The target is a START-like domain-containing protein from the Bacteroidota/Chlorobiota group, possibly a single domain of it. Its binding site combines an N-terminal helix, several strands and a helix near the C-terminus. The binder is a helical miniprotein of 93 residues.

Target sequence: MFLVLDFYYIFNILKKNHLMSKQKFVGEYPINASRKMLFPYLSTASGLCEWFADDVNINNINKTLIFIVDGEERIARIDSVKKNRHVKFSFLEDGEVKKDHDYLEFRLEINELTQSVFIRIVEYTETDDLEESFQIWDNLLSQLKEIIGA

Starting binder: SPAVEAAEAQAEQVVEWGEEEAANDDLTAGERAGVLAQLMMYYLRFEKAGVSEEILKKILRLIIFFSKELLPYLPEEDRRPIRRIIRRFEALV

Modelled complex:
């Protein structure tokens, strides 16, 4: 069975027809920790600095974060937050959130049947290598799991 | 095994996500294409991890759904090969 060849064909047709200029990466990661334990790691500068970014600076007046990853700055506005549930960061270009802007969202979910906690990651950005996105997030979530002992 | 059980729990969450997106009438063609690409990558990752055929078939049904939804956005020369692939997928579910 060579479903991978059929999937590759579909992917290339979508790219050829310009249906994939930006990509929405969605990751679902089980974590053996409570949502209350997890949320500060997703929503605060100090928490994000532990696993997600090399440094994170905050401007409480503007509700903005400056993420530093591999020497590259990215500035985001905290677009929405619900305590212990979700947070969304909208990335700025030239000091503003533009139409079709990049964003990063973390959502904490519980599977009602298993009572397992999951982090859903949604990253909307330009990329042409979805497999690389999976590898990057797999590594980041492994680091988070080590830090919290989960 | 615990590793397979964890992968299956993750796969069920992906199915729930895919179903949420399938029910979302407000998605653009680009967003639908992104969902399709993600589901295809998840299928391969979960197959490699040993997730059951039952769960993999749920994901494949979602792949079929989004593939059909995207046909109108493709020129005719691309539609015929995609329809052929969809029929292959339908034989597996």
């Amino acid at each position: 069975m060579f479903l991978v060849l059929d999937f590759y064909y579909i992917f290339n047709i979508l790219k050829k027809n310009h249906l994939m200029s930006k990509q929405k990466f969605v990751g679902e990661y089980p974590i053996n920790a409570s949502r209350k334990m997890l949320f500060p790691y997703l929503s605060t500068a100090s928490g994000l600095c532990e696993w997600f970014a090399d440094d994170v600076n905050i401007n409480n007046i503007n509700k903005t974060l400056i993420f530093i990853v591999d020497g590259e700055e990215r500035i985001a506005r905290i677009d929405s937050v619900k305590k212990n549930r979700h947070v969304k960061f909208s990335f700025l270009e030239d000091g503003e959130v533009k139409k079709d802007h990049d964003y990063l969202e973390f959502r904490l979910e519980i599977n009602e049947l298993t009572q397992s906690v999951f982090i859903r990651i949604v990253e909307y950005t330009e990329t042409d290598d979805l497999e690389e996105s999976f590898q990057i997030w797999d590594n980041l979530l492994s680091q988070l799991k080590e830090i919290i002992g989960a | 095994s615990p590793a397979v059980e964890a992968a299956e729990a993750q796969a069920e969450q992906v199915v729930e996500w895919g179903e949420e997106e399938a029910a979302n009438d407000d998605l653009t063609a680009g967003e639908r294409a992104g969902v399709l690409a993600q589901l295809m990558m998840y299928y391969l990752r979960f197959e490699k991890a040993g997730v059951s055929e039952e769960i993999l078939k749920k994901i494949l049904r979602l792949i079929i759904f989004f593939s059909k939804e995207l046909l109108p956005y493709l020129p005719e020369e691309d539609r015929r090969p995609i329809r052929r692939i969809i029929r292959r997928f339908e034989a597996l579910v």

All structures and binding changes here are computed predictions, not experimental observations. Each step edits the binder and is compared with the template, the best design so far.

What does Q13->R + S67->L, in helices 1 and 3, do to the starting design?

Result: Predicted binding is unchanged, and the template stays. Arginine trades a hydrogen bond to target N111 for salt bridges with E28 and E109, but sits near the target's positive R120. Leucine rests against target I10, which serine only grazed, while a few contacts elsewhere disappear. Gains and losses may cancel.

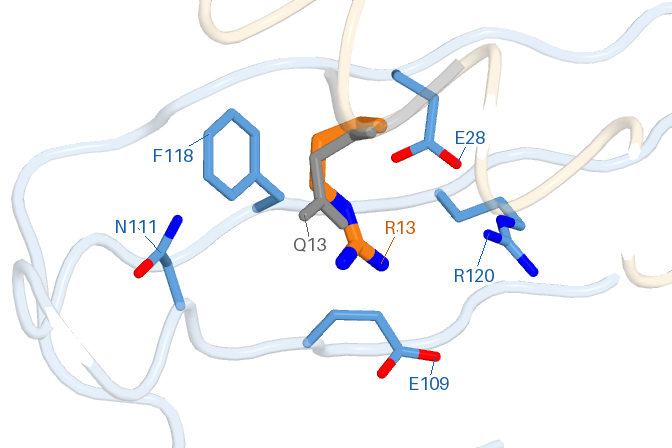
Binder edit Q13->R near target E28, E109 and R120, with the old side chain gray, the new one orange and target residues blue. Only one of the repeated predictions is pictured each time, with dashes for its possible hydrogen bonds; the text goes by what most predictions agree on, which may be fewer bonds.

How does R45->Q + I63->L, in helices 2 and 3, fare?

Result: This is an equally good predicted binder, so the template stands. Glutamine gives up arginine's salt bridge to target D138 and its contact with F134, while leucine meets target F7 as isoleucine did. The salt bridge appears dispensable here.

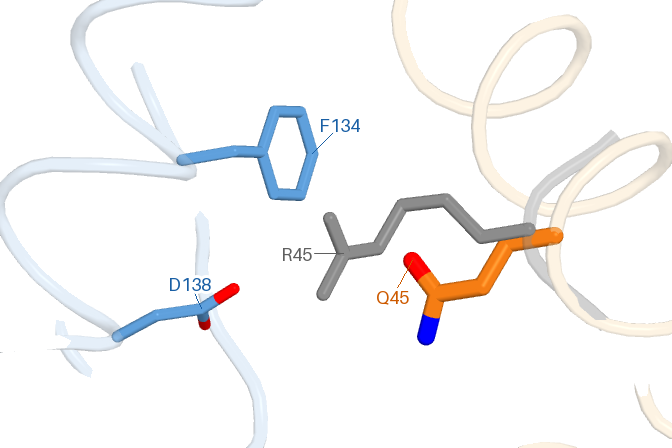
Binder edit R45->Q beside target F134 and D138.

What follows from E20->G + L44->I, in helices 1 and 2?

Result: Predicted binding holds steady, and neither edit is kept. Glycine removes the salt bridge to target R120, and isoleucine preserves leucine's contacts with target V4 and F7. Water competes for charged groups, which may explain why losing another ion pair costs so little.

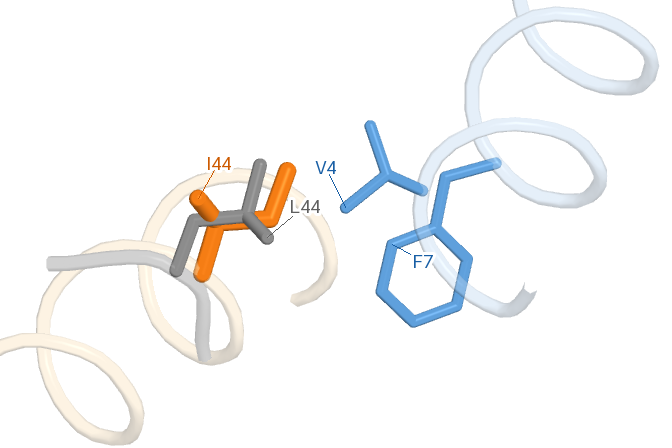
Binder edit L44->I beside target V4 and F7.

What happens with P81->G, in helix 4?

Result: The edit is predicted to leave the complex's stability as it was, and the template remains. Proline lies against target Y9, which glycine hardly reaches. Elsewhere, binder A9 and L36 pick up target F118 and I10. The proline contact seems expendable.

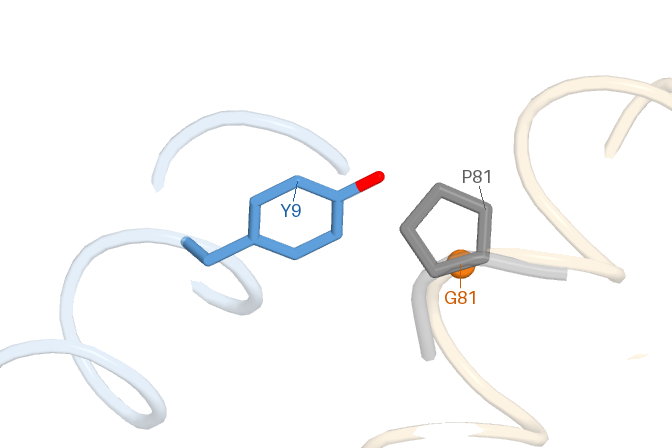
Binder edit P81->G beside target Y9.

And L92->V, near the binder's C-terminus?

Result: Predicted binding is about the same, so the template is retained. The shorter valine loses hold of target L3, but binder L60 now touches that residue and may compensate.

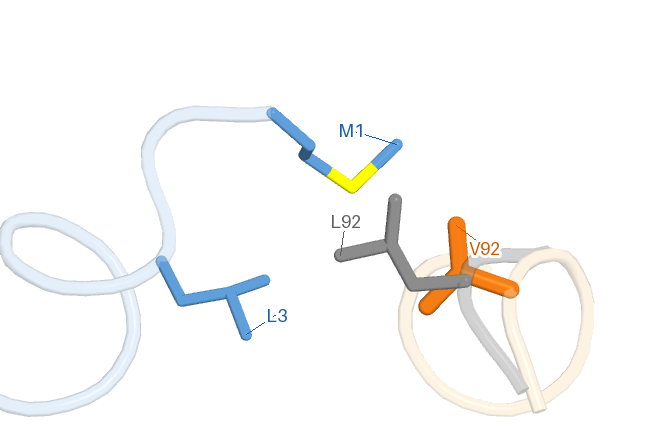
Binder edit L92->V near target M1 and L3.

What does M41->I + L44->Q do in helix 2?

Result: The pair is predicted to stabilize the complex, and it enters the template. Isoleucine keeps methionine's contacts with target L130 and F134 but leaves E131. Glutamine stays against target F7 and releases V4. A less flexible side chain could suit the hydrophobic L130 and F134, but the contacts do not explain the gain, and neither edit is tested alone.

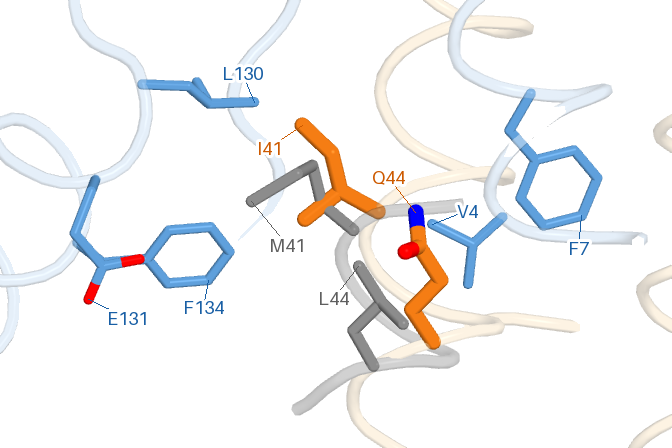
Binder edits M41->I + L44->Q with target V4, F7, L130, E131 and F134.

How does the design respond to Q38->M + P81->G, in helices 2 and 4?

Result: Predicted binding is stronger, and both edits are carried forward. In this template, glutamine touches target F25 and V26 and hydrogen-bonds to the V26 backbone. Methionine gives up that bond but also reaches target K24, L130 and F134, spanning strand and helix. Glycine again draws back from target Y9. Since P81->G alone was neutral on the earlier template, methionine's wider packing is the likelier cause.

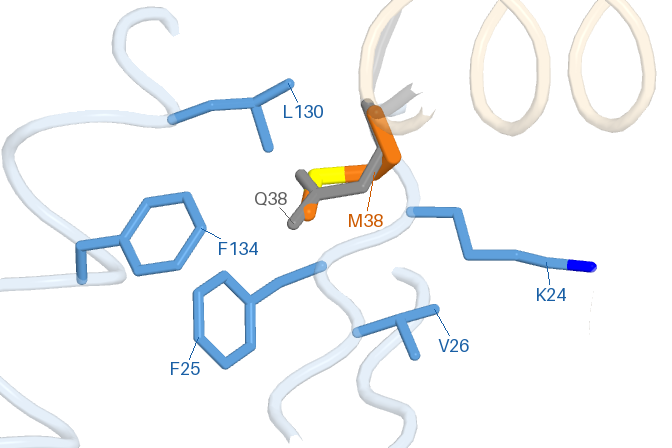
Binder edit Q38->M among target K24, F25, V26, L130 and F134.

What comes of V35->T, in helix 2?

Result: This is a better predicted binder and becomes the template. Valine only brushes target K24. Threonine is similar in shape, but its hydroxyl forms a hydrogen bond with that lysine, and binder E31 gains a backbone hydrogen bond to it too. Giving K24 polar partners plausibly accounts for the gain.

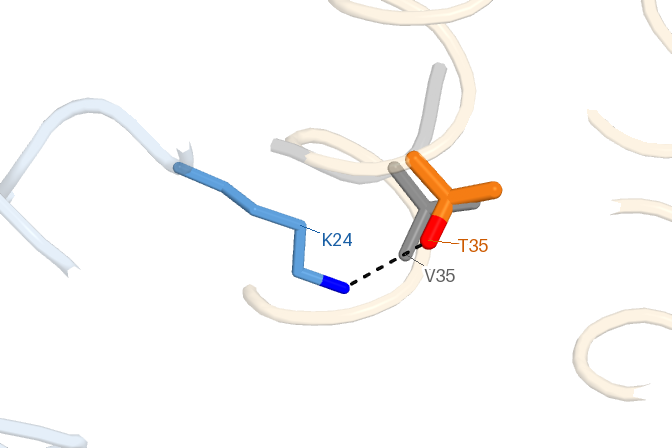
Binder edit V35->T beside target K24.

What about R45->E + F89->Y, in helices 2 and 4?

Result: The pair is predicted to destabilize the complex and is dropped. Arginine, which in this template pairs with target E131 and touches F134, gives way to a glutamate that does neither. Binder M38 and I41 also lose F134. Tyrosine hydrogen-bonds to target D6 but abandons phenylalanine's contacts with F7 and I10. Glutamine was tolerated at position 45, so an acid near the target's acidic residues, or the lost packing at 89, may matter more than the missing salt bridge.

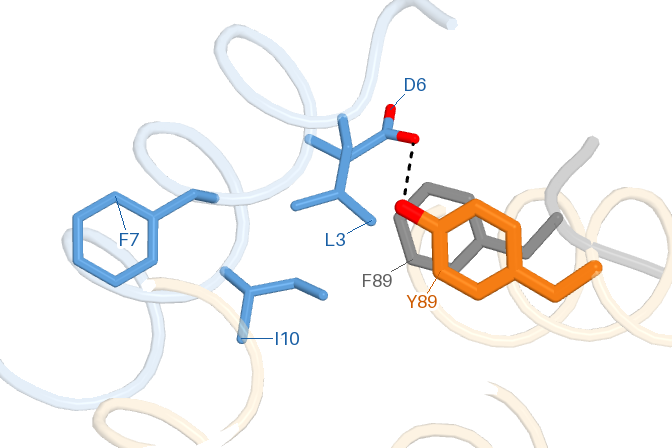
Binder edit F89->Y with target L3, D6, F7 and I10.

How does A9->V + I82->F, in helices 1 and 4, turn out?

Result: Predicted binding is weaker, and the template stays. Valine settles against target T114 and F118, which alanine scarcely met. Phenylalanine keeps isoleucine's contacts with target I10 and I13 but loses Y9. The ring may fit this helical face poorly, though either edit could be responsible.

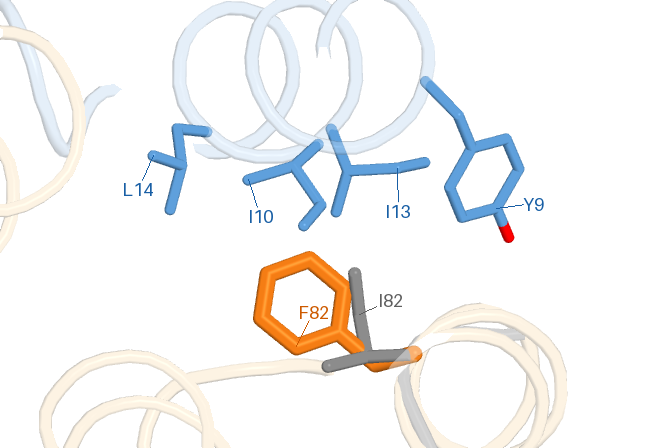
Binder edit I82->F with target Y9, I10, I13 and L14.

What is the effect of V14->R + M40->F, in helices 1 and 2?

Result: This is a far poorer predicted binder, and it is discarded. Arginine forms a salt bridge with target E28, which valine hardly touched, and phenylalanine meets target F7 and I10 as methionine did. Yet binder Q13, E31 and L36 lose their respective contacts with target E28, K24 and I10. Added bulk may displace these neighbors, although the contacts leave the size of the drop unexplained.

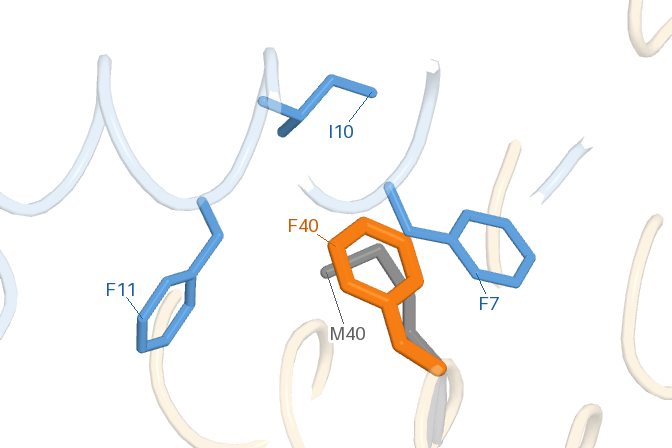
Binder edit M40->F with target F7, I10 and F11.

What does Q10->Y do in helix 1?

Result: Predicted binding is much weaker, so glutamine stays. Its amide hydrogen-bonds to the backbone of target E28, whereas tyrosine merely lies against that residue. Binder I41 also loses target F134. The strand's backbone probably needs a precisely placed partner, which the bulky ring cannot supply.

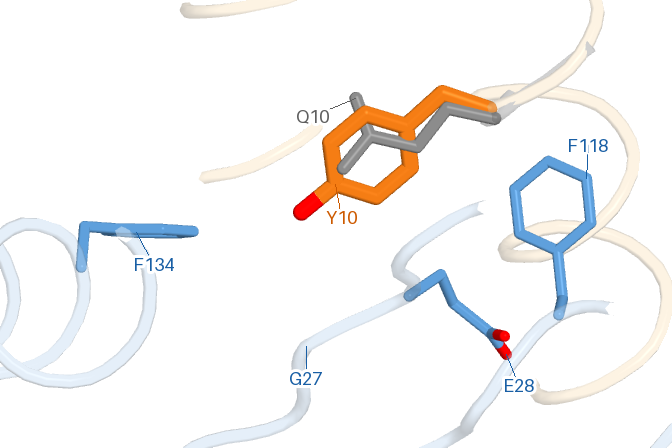
Binder edit Q10->Y with target G27, E28, F118 and F134.

How does I85->D + F89->E, both in helix 4, compare?

Result: These edits are predicted to destabilize the complex, leaving the template in place. Isoleucine covered target D6, Y9 and I10, but aspartate only brings a like charge close to D6. Glutamate keeps target L3 while losing D6, F7 and I10, and binder Y43 and Q44 also lose F7. Acids seem ill suited to a greasy surface that already carries a negative charge.

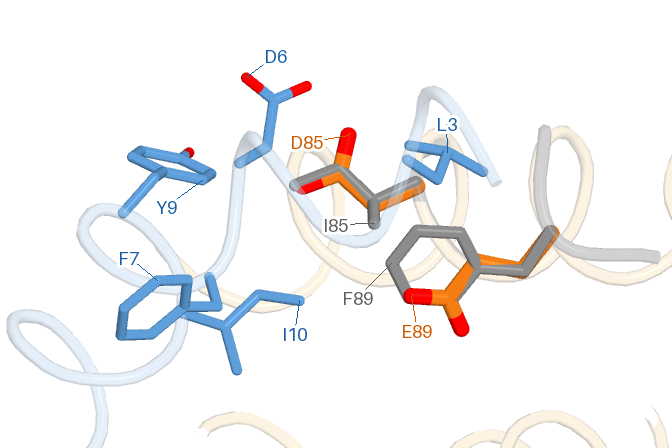
Binder edits I85->D + F89->E with target L3, D6, F7, Y9 and I10.

What happens with M38->E + L92->M, in helices 2 and 4?

Result: Predicted binding is essentially level, and the template is kept. Glutamate loses target L130 but retains F25, V26 and F134 and adds a hydrogen bond to the V26 backbone, which may offset the lost packing. Position 38 therefore need not be hydrophobic. At 92, methionine keeps target L3 and releases M1.

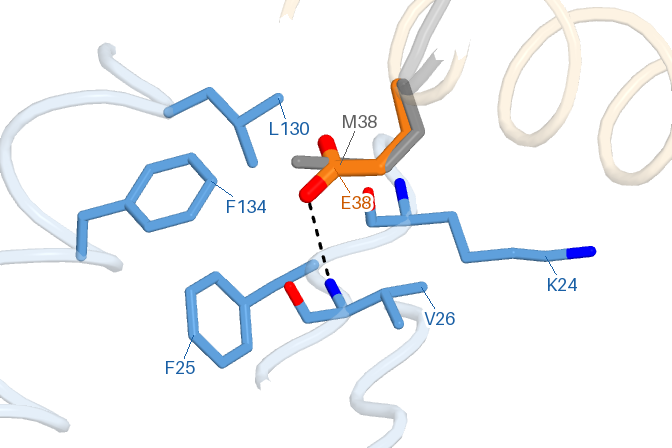
Binder edit M38->E among target K24, F25, V26, L130 and F134.

What does I41->F + L92->F, in the same helices, bring?

Result: The design is neither a better nor a poorer predicted binder, so the template stands. Phenylalanine at 41 keeps target L130 and F134 and adds E131, while the one at 92 holds target L3 but not M1. Both positions seem to have room for a ring without profiting from it.

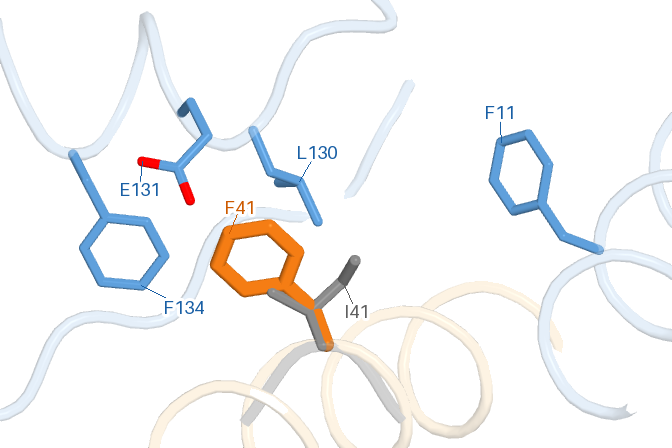
Binder edit I41->F with target F11, L130, E131 and F134.

The best design overall is the template from step 8, carrying V35->T + Q38->M + M41->I + L44->Q + P81->G. Its predicted binding is far stronger than the starting design's, and its interface is modelled with confidence.

Final binder: SPAVEAAEAQAEQVVEWGEEEAANDDLTAGERAGTLAMLMIYYQRFEKAGVSEEILKKILRLIIFFSKELLPYLPEEDRRGIRRIIRRFEALV

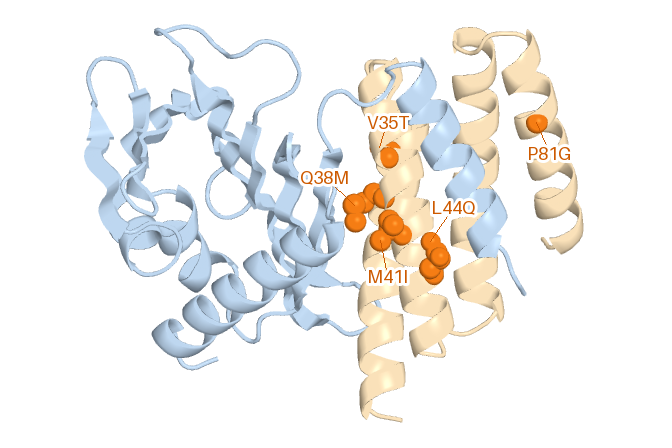
The final complex, with the target pale blue, the binder pale orange and side chains that differ from the start as orange spheres.

Along the target's N-terminal helix, the predictions favor hydrophobic cover for L3, F7, Y9, I10 and I13, supplied by binder M40, I82, I85 and F89. Along the strand, they favor well-placed polar groups: binder Q10 for the backbone of target E28, and T35 for target K24. Near target L130 and F134, they favor a long side chain at binder 38, methionine or glutamate, and a hydrophobic one at 41, isoleucine or phenylalanine. Isoleucine's gain comes together with glutamine at 44. Binder positions 81 and 92 appear permissive.

The clearest thing to avoid is tyrosine at binder 10. On the evidence of paired edits, the predictions also argue against acids at 45, 85 and 89, tyrosine at 89, and added bulk at 9 with 82 or at 14 with 40. No step that adds a salt bridge improves predicted binding, so close packing and specific hydrogen bonds look like the better investment.